Student: The target is a phage protein with this sequence: MTIFETATREKFRYPSTKGQLTTEQLWELPLTAKSGFSLDDVAKAVNAELKAIDTESFVATETNPAKATLETKLEVVKHVIAIRLAEDQAAKAVAAKKLEKEKLIAVLGRKQDAVLENLTEAELLARINNL

The starting antibody Fv, numbered sequentially along each chain, is: VH: EVQLVQSGGGLVQPGRSLRLSCTASGFDFKYSNMSWVRQAPGKGLEWVGFIGSKAFGGTTEYAASVKGRFTISRDDSKSIAYLQMNSLKTEDTAVYYCTRMEFIGGYWGQGTLVTVSS VL: DVVMTQSPLSLPVTPGEPASISCRSSQSLADSRGYTFVDWYLQKPGQSPQLLIYLISILASGVPDRFSGSGSGTDFTLKISRVEAEDVGVYYCMQRGDDNRYTFGPGTKVDIK

Folding the sequences together gives this model.
């Protein structure tokens, strides 16, 4: 069973500065924010609760299914973060290629103008008269 | 079912103090943000203050009209939010609401009347 | 602080007719990820406020679809396509932005004329 199937079937909720979120709502958060409303802040909160469970006792006298749930929640949040980072990197790569293409087109235009500027007046008139 | 049950209102003289309580059930209180909103008789809603969950620093914010006089606190073990009101003035007379502000907006308590009169 | 204003402040209506309420903020409430935390609340006579709309345009659970919200930036609108008798009360817009300092509009009293 995928982590998202588990999250959906168990109706996971995630803590945030705006209250608890659904798994669908995670996708709409920014990666980081000064406000504290971000995927990074959600991940930190889930991780802190998970660490608090680990330090309650060195002697495990009872099963702790809450730990497994928190581990899965953290995995979901980390997965969303990883996909969002990959999407940002892909968008930057597309923008960078577009900017480079625009620069190359501008250079080509200047080289074509330089060729025209090296023509004699008679050569320019001949080209004009052939239009 | 989400419930916010308020208590602690009443009649007090100017300059005195009063503490309001808001007992929550039906949700995970320790991860929730809480606010207090008041409504003077015949007037609109006025935000009083905010307390965040301790998971996010437990920060507080206050309206300028009450800052320095009012203190919001929380007891996560009992699922209670408190509004401590000191140096009360007659203009503090209002119905006070506690509200849980979630991503999907606020759920409101029933309101508690505070009357400040000599 | 963000100041929220509303227009009109009083709105007499005839049942079955549309109604529209404007809300304006003193500064832009848009953020770069598309969340704008603007809510609409209805306070019926003698009751606590209740959530109608959150995030500008999303109906709260149990709210009839004759209610709608729209807007962006500084301008927000609540519409009722056909007013019913139970819609009487005071409507408040409210912002709950990232500074955790919330502000309400002054309210619009909707009443049957």
């Amino acid at each position: 069973m995928t982590i998202f199937e588990t999250a959906t079937r168990e109706k996971f909720r995630y803590p945030s500065t705006k209250g608890q979120l659904t798994t669908e709502q995670l996708w709409e958060l920014p990666l980081t924010a000064k406000s504290g409303f971000s995927l990074d802040d959600v991940a930190k909160a889930v991780n802190a609760e998970l660490k608090a469970i680990d330090t309650e006792s060195f002697v495990a006298t009872e099963t702790n299914p809450a730990k497994a749930t928190l581990e899965t929640k953290l995995e979901v949040v980390k997965h969303v973060i990883a996909i969002r980072l990959a999407e940002d990197q892909a968008a930057k790569a597309v923008a960078a290629k577009k900017l480079e293409k625009e620069k190359l087109i501008a250079v080509l235009g200047r080289k074509q103008d330089a060729v025209l500027e090296n023509l004699t007046e008679a050569e320019l008139l001949a080209r004009i008269n052939n239009l | 079912e989400v419930q916010l049950v308020q208590s602690g209102g009443g009649l007090v003289q100017p300059g005195r103090s009063l503490r309001l309580s808001c007992t929550a059930s039906g949700f995970d209180f320790k991860y929730s943000n809480m606010s207090w909103v008041r409504q003077a008789p015949g007037k609109g809603l006025e935000w009083v203050g905010f307390i965040g969950s301790k998971a996010f620093g437990g920060t507080t914010e206050y309206a300028a009209s009450v800052k320095g006089r009012f203190t919001i606190s929380r007891d996560d073990s009992k699922s209670i939010a408190y509004l401590q009101m000191n140096s009360l003035k007659t203009e503090d007379t209002a119905v006070y609401y506690c509200t849980r502000m979630e991503f999907i907006g606020g759920y409101w308590g029933q309101g508690t009347l505070v009357t400040v009169s000599s | 602080d963000v100041v929220m204003t509303q227009s009109p402040l009083s709105l007499p209506v005839t049942p079955g007719e549309p109604a529209s309420i404007s809300c304006r903020s003193s500064q832009s409430l848009a953020d770069s990820r598309g969340y704008t935390f603007v809510d609409w609340y209805l306070q019926k006579p003698g009751q606590s406020p209740q959530l109608l709309i959150y995030l500008i345009s999303i109906l709260a659970s149990g709210v009839p679809d004759r209610f709608s919200g729209s807007g962006s930036g500084t301008d927000f609108t609540l519409k009722i396509s056909r007013v019913e008798a139970e819609d009487v009360g005071v409507y408040y817009c409210m912002q709950r932005g990232d500074d955790n300092r919330y502000t309400f509009g002054p309210g619009t009293k909707v009443d049957i004329k």

All structures and outcomes here are a model's predictions, plausible but not confirmed by measurement.

What is the impact of VH F103M on binding strength?

Tutor: Predicted binding is essentially unaffected, so Phe103 stays. In CDR-H3, it rests against target Leu21, Gln25 and Phe37 and forms a backbone-to-backbone hydrogen bond with target Lys18. Methionine keeps that bond and trades the Gln25 contact for packing on Lys18, suggesting that a flexible hydrophobic side chain can stand in for the ring.

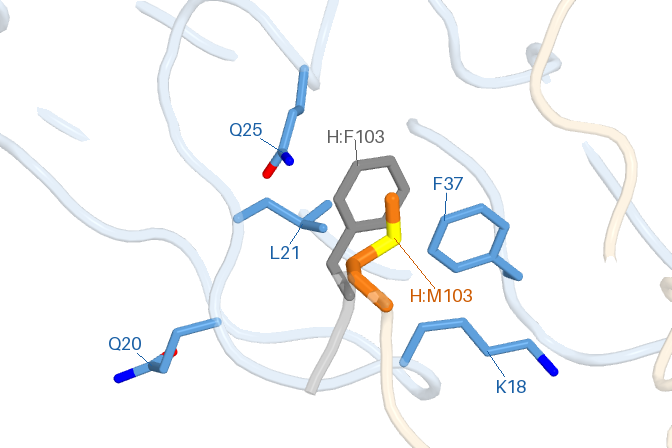
VH F103M, with the old side chain gray, the new one orange, and target Lys18, Leu21, Gln25 and Phe37 blue. In every panel, a dashed line is a polar contact in that particular model; only those that persist from model to model count as bonds in the text.

Student: Would VH F56N with VH F103L be a step backward?

Tutor: Yes, predicted binding worsens. Phe56, in CDR-H2, lies across target Pro15, Ser16, Thr17, Asp41 and Ala45. The mutant removes two aromatic rings, but it cannot be placed reliably on the target, so contacts cannot apportion the blame.

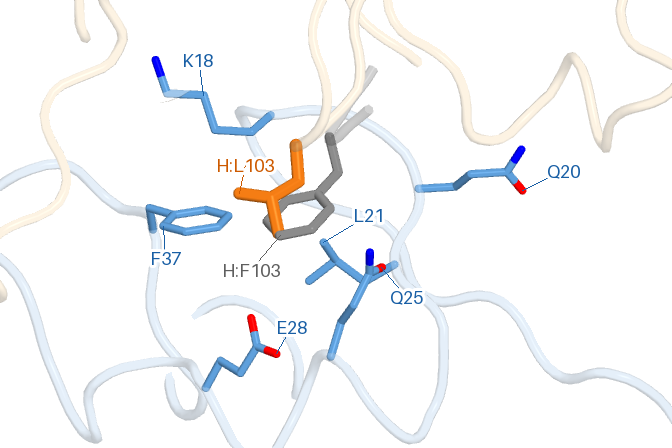
VH F103L near target Lys18, Leu21, Gln25 and Phe37.

Student: Is VH F56H with VH F103N predicted to improve on the running best?

Tutor: No, it is a step backward. Both phenylalanines become more polar, which may cost hydrophobic packing, though the modelled complex is too uncertain to show this.

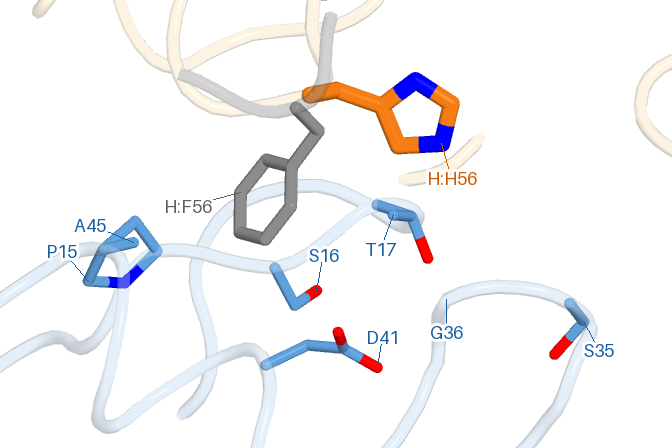
VH F56H, with the mutant laid onto the earlier design's pose, near target Pro15, Thr17 and Asp41.

Student: Is VL N100L going to bind the target worse?

Tutor: No, about equally in the model, and it is not kept. Asn100 in CDR-L3 only grazes target Lys18, and leucine only grazes target Ser35, so the position seems peripheral.

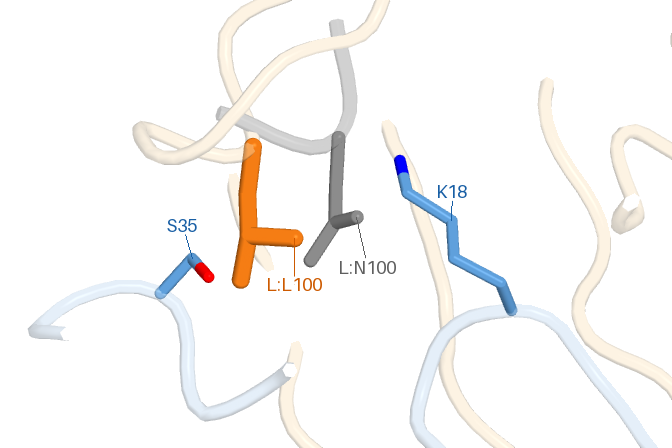
VL N100L beside target Lys18 and Ser35.

Student: How does VL R33D affect binding strength?

Tutor: Predicted binding increases greatly, and this mutant becomes the running best. Arg33 in CDR-L1 touches target Pro30 but sits near target Arg84, another positive charge. Aspartate packs against target Ala33 instead, and relief of that repulsion is a likely reason for the gain. Elsewhere, VH Tyr31 gains packing with target Arg13 and Tyr14 and a backbone hydrogen bond with Gln20.

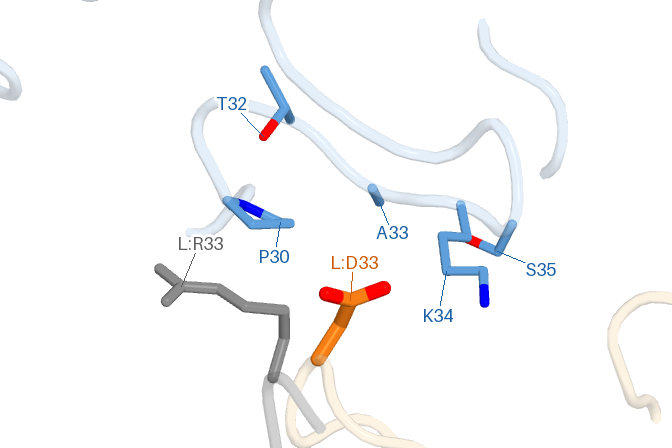
VL R33D, with the old binder laid onto the new pose, near target Pro30, Ala33, Lys34 and Ser35.

Student: Would VH S53H set the binder back?

Tutor: Yes, modelled binding worsens. Ser53 in CDR-H2 hardly reaches target Ser16, whereas histidine hydrogen-bonds to its backbone. However, VH Tyr31 loses its newly gained contacts, which may outweigh the added bond.

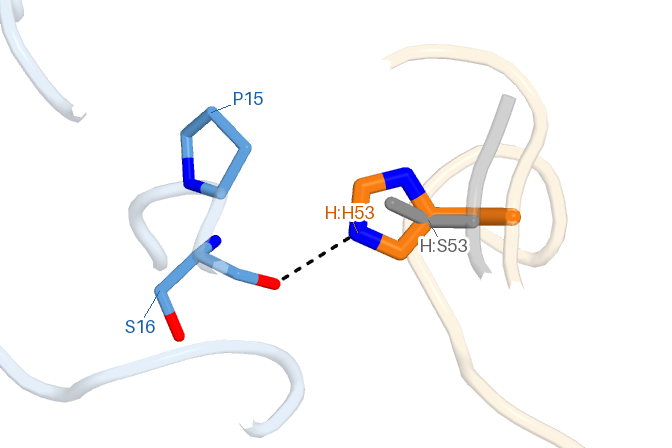
VH S53H beside target Pro15 and Ser16.

Student: Is VH Y31R with VH R100D expected to be an improvement?

Tutor: No, a large step backward. Tyr31 in CDR-H1 contacts target Arg13, Tyr14, Pro15, Gln20 and Glu49, hydrogen-bonding to the last two, while Arg100 in CDR-H3 merely brushes Gln20. Losing the tyrosine is a plausible cause, but the substitutions come together and no dependable pose emerges.

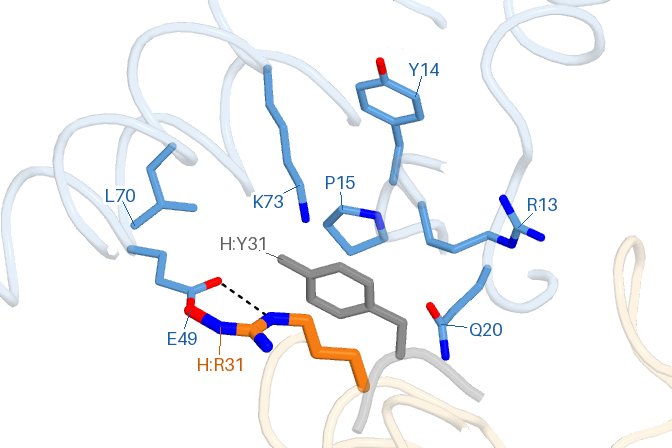
VH Y31R among target Arg13, Tyr14, Pro15, Gln20 and Glu49.

Student: Will VH F56H on its own bind worse?

Tutor: Yes, it is predicted to. Histidine keeps only target Thr17 from the patch that phenylalanine covers. VH Tyr31 and VL Tyr35 also lose hydrogen bonds to the target backbone, so the cost may reflect these wider shifts as much as the local packing.

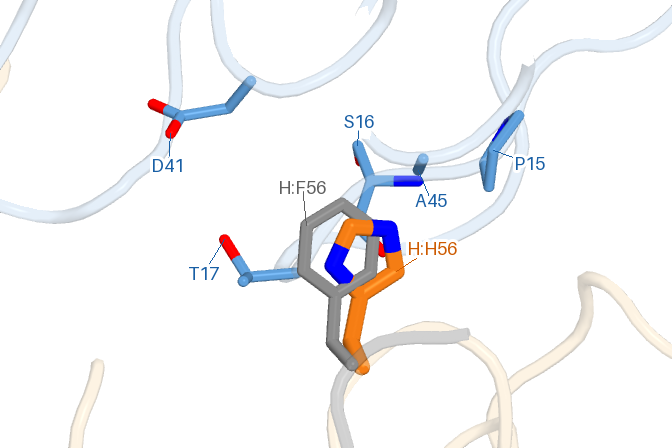
VH F56H facing target Pro15, Ser16, Thr17, Asp41 and Ala45.

Student: What do VH N33S and VH F56N together do to binding strength?

Tutor: Computed binding decreases sharply. Asn33 in CDR-H1 hydrogen-bonds to the backbone of target Thr17, while the shorter serine makes no lasting contact. Asn56 exchanges the ring's broad packing for contact with target Ser16, including a bond to its backbone. Losing the Thr17 bond may matter, but this mutant does not isolate it.

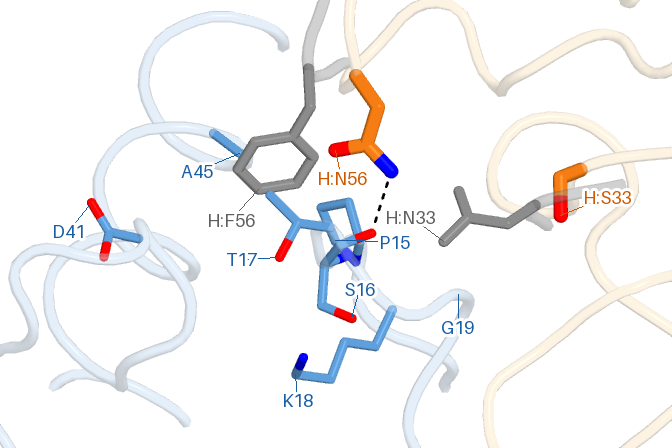
VH N33S and VH F56N near target Pro15, Ser16, Thr17 and Lys18.

Student: Would VH E102N be a step backward?

Tutor: No, a predicted step forward, and it joins VL R33D in the running best. Glu102 in CDR-H3 lies against target Gly19 and Gln20 and hydrogen-bonds to the Gln20 backbone. Asparagine keeps that bond and the Gly19 contact, and VH Asp28 now meets target Arg13. A shorter, neutral side chain may be easier to bury here, though the contacts alone do not explain the gain.

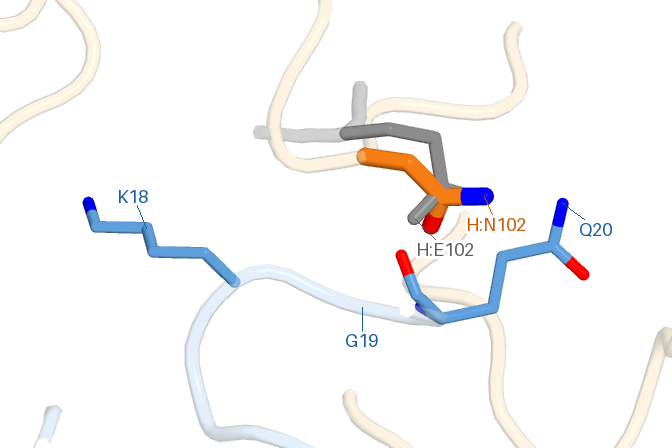
VH E102N alongside target Lys18, Gly19 and Gln20.

Student: Is VL F37E predicted to beat the running best?

Tutor: No, it falls far behind. Phe37 in CDR-L1 leans on target Lys18, and glutamate keeps that contact and adds a salt bridge. Yet the VL Arg96 backbone loses its hydrogen bond to Lys18, and VH Phe56 and Phe103 each lose some packing. The salt bridge probably cannot repay the loss of an aromatic face and the cost of taking a charge out of water.

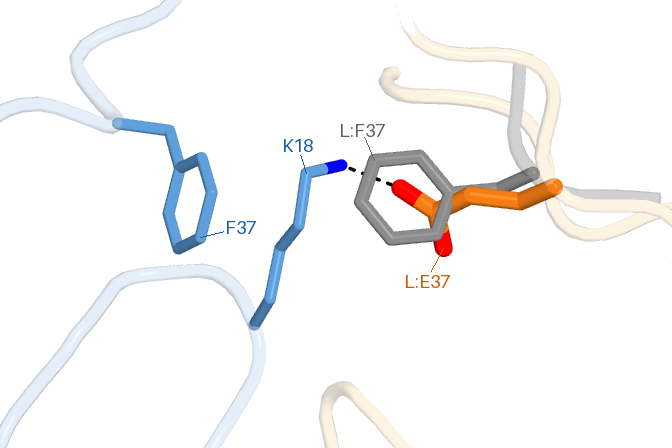
VL F37E beside target Lys18 and target Phe37.

Student: Is VH F56Y with VL F37E going to bind worse?

Tutor: Yes, far worse in the prediction. Tyrosine adds a hydroxyl to the ring facing target Pro15 through Thr17, but the model finds no trustworthy arrangement for this mutant. VL F37E is very costly alone, so the tyrosine's own effect is unknown.

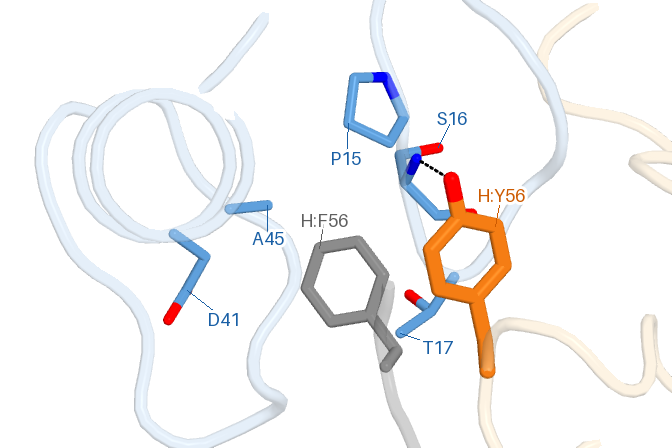
VH F56Y near target Pro15, Ser16, Thr17, Asp41 and Ala45.

Student: What is the impact of VH N102Y with VL D98L?

Tutor: Expected binding strength drops steeply. Tyr102 touches target Gln20 but lacks asparagine's bond to its backbone and the Gly19 contact. In CDR-L3, Asp98 has a salt bridge with target Lys18 in the running best, whereas leucine finds no stable partner. Either loss could contribute, and new salt bridges from VL Asp31 and Asp33 to Lys18 do not rescue the mutant.

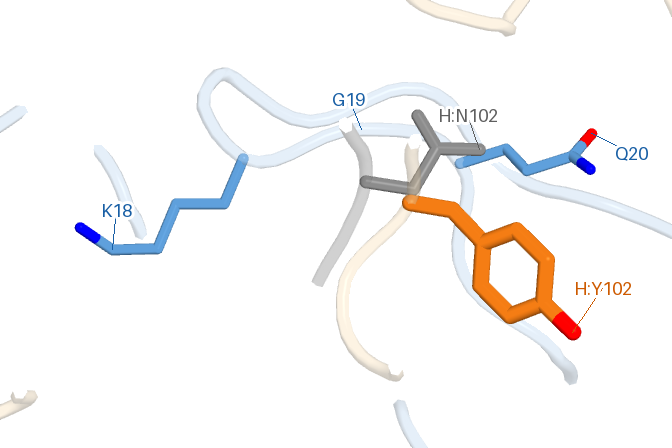
VH N102Y beside target Lys18, Gly19 and Gln20.

Student: Would VH F103Y with VL F37W be a setback?

Tutor: No, a step forward in the model, and both enter the running best. Tyr103 preserves phenylalanine's contacts and adds packing and a hydrogen bond with target Glu28. Trp37 spans target Lys18 and target Phe37, where its predecessor meets only Lys18. Both seem to extend an existing aromatic contact, but neither can be credited alone.

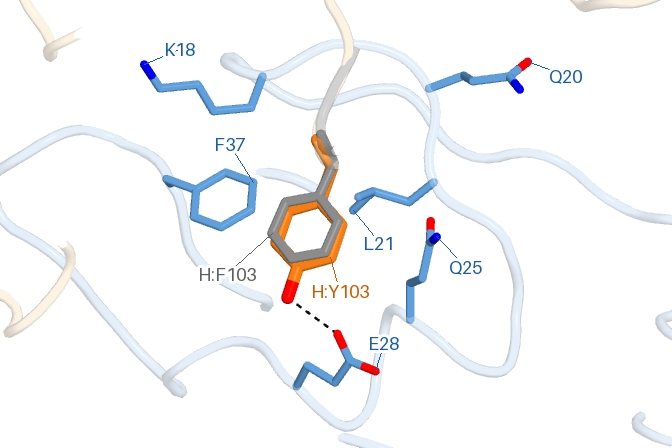
VH F103Y among target Lys18, Leu21, Gln25, Glu28 and Phe37.

Student: Is VH F56L predicted to be an improvement?

Tutor: No, roughly equal, so Phe56 stays. Leucine retains target Pro15, Ser16, Thr17 and Ala45 and gives up only Asp41, suggesting that this patch does not require a ring.

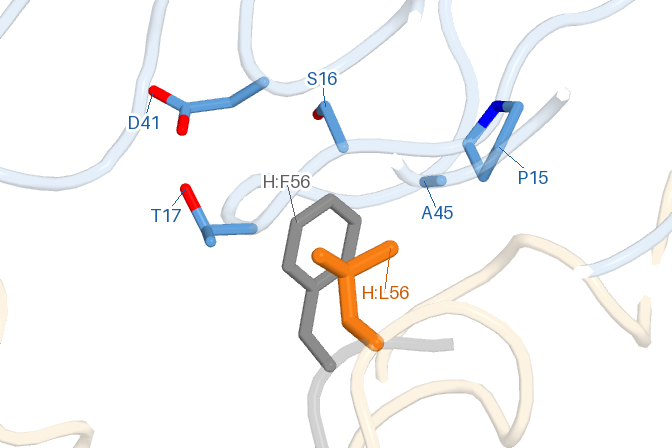
VH F56L facing target Pro15, Ser16, Thr17, Asp41 and Ala45.

Student: Is VH F56N by itself going to bind worse?

Tutor: No, it is expected to bind about equally, and the running best is unchanged. Asparagine's packing shrinks to target Thr17, but it hydrogen-bonds to that residue's backbone, while VH Ala55 meets target Ser16 and VH Tyr31 bonds to target Lys73. These gains may compensate. The earlier pairs containing F56N arise in different backgrounds, so their losses cannot simply be assigned to the partner substitutions.

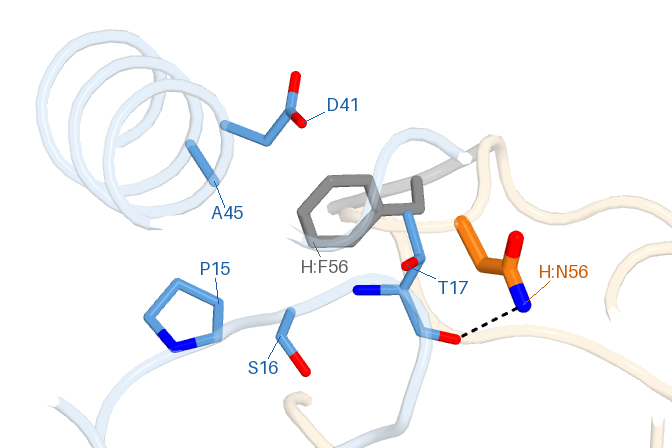
VH F56N near target Pro15, Ser16, Thr17, Asp41 and Ala45.

Student: How does VH S53L change binding strength?

Tutor: Predicted binding is about the same, and serine stays. Where serine skims target Ser16, leucine settles against Pro15. That gain may be offset by VH Asn102 and VL Asp33 each losing a hydrogen bond to the target backbone, and by VH Tyr103 losing its packing with target Glu28.

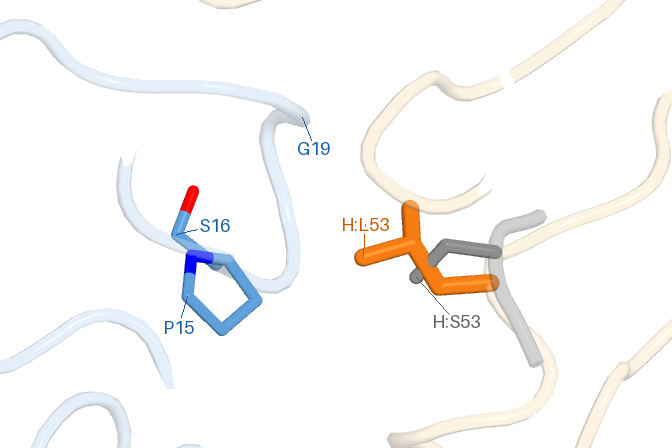
VH S53L near target Pro15, Ser16 and Gly19.

Student: Which design is best overall?

Tutor: The one carrying VL R33D, VH E102N, VH F103Y and VL F37W. It is predicted to bind far better than the start, with a confidently modelled interface. Its sequence is: VH: EVQLVQSGGGLVQPGRSLRLSCTASGFDFKYSNMSWVRQAPGKGLEWVGFIGSKAFGGTTEYAASVKGRFTISRDDSKSIAYLQMNSLKTEDTAVYYCTRMNYIGGYWGQGTLVTVSS VL: DVVMTQSPLSLPVTPGEPASISCRSSQSLADSDGYTWVDWYLQKPGQSPQLLIYLISILASGVPDRFSGSGSGTDFTLKISRVEAEDVGVYYCMQRGDDNRYTFGPGTKVDIK

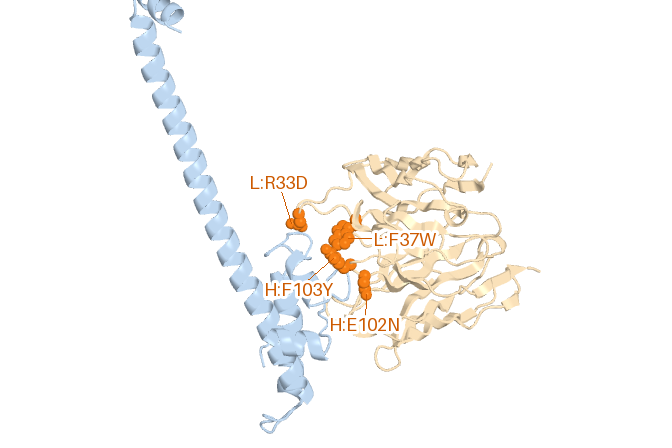
The whole final complex, with the target pale blue, the binder pale orange, and side chains that differ from the start as orange spheres.

Student: What does this target want from a binder?

Tutor: The predictions favor a grip on the target loop from Arg13 to Leu21, combining aromatic packing with hydrogen bonds to its backbone. VH Tyr31 and Tyr103 supply both and also bond to target Glu49 and Glu28, respectively. Compact, neutral amides at VH 33 and 102 suit the backbone of target Thr17 and Gln20. Around target Lys18, they favor an aromatic side chain at VL 37 and hydrogen bonds from the backbones of VL Arg96 and Gly97.

The clearest single gain is aspartate in place of arginine at VL 33, which in the final design engages target Ala33, Lys34 and Ser35. VH 56 is more permissive, accepting phenylalanine, leucine or asparagine in the final background.

The predictions disfavor positive charge near target Arg84, glutamate at VL 37, and histidine at VH 53 or 56. They also disfavor the paired substitutions that remove VH Tyr31, Asn33 or Asn102. A new salt bridge or hydrogen bond is no guarantee of better predicted binding when established contacts are lost along the way.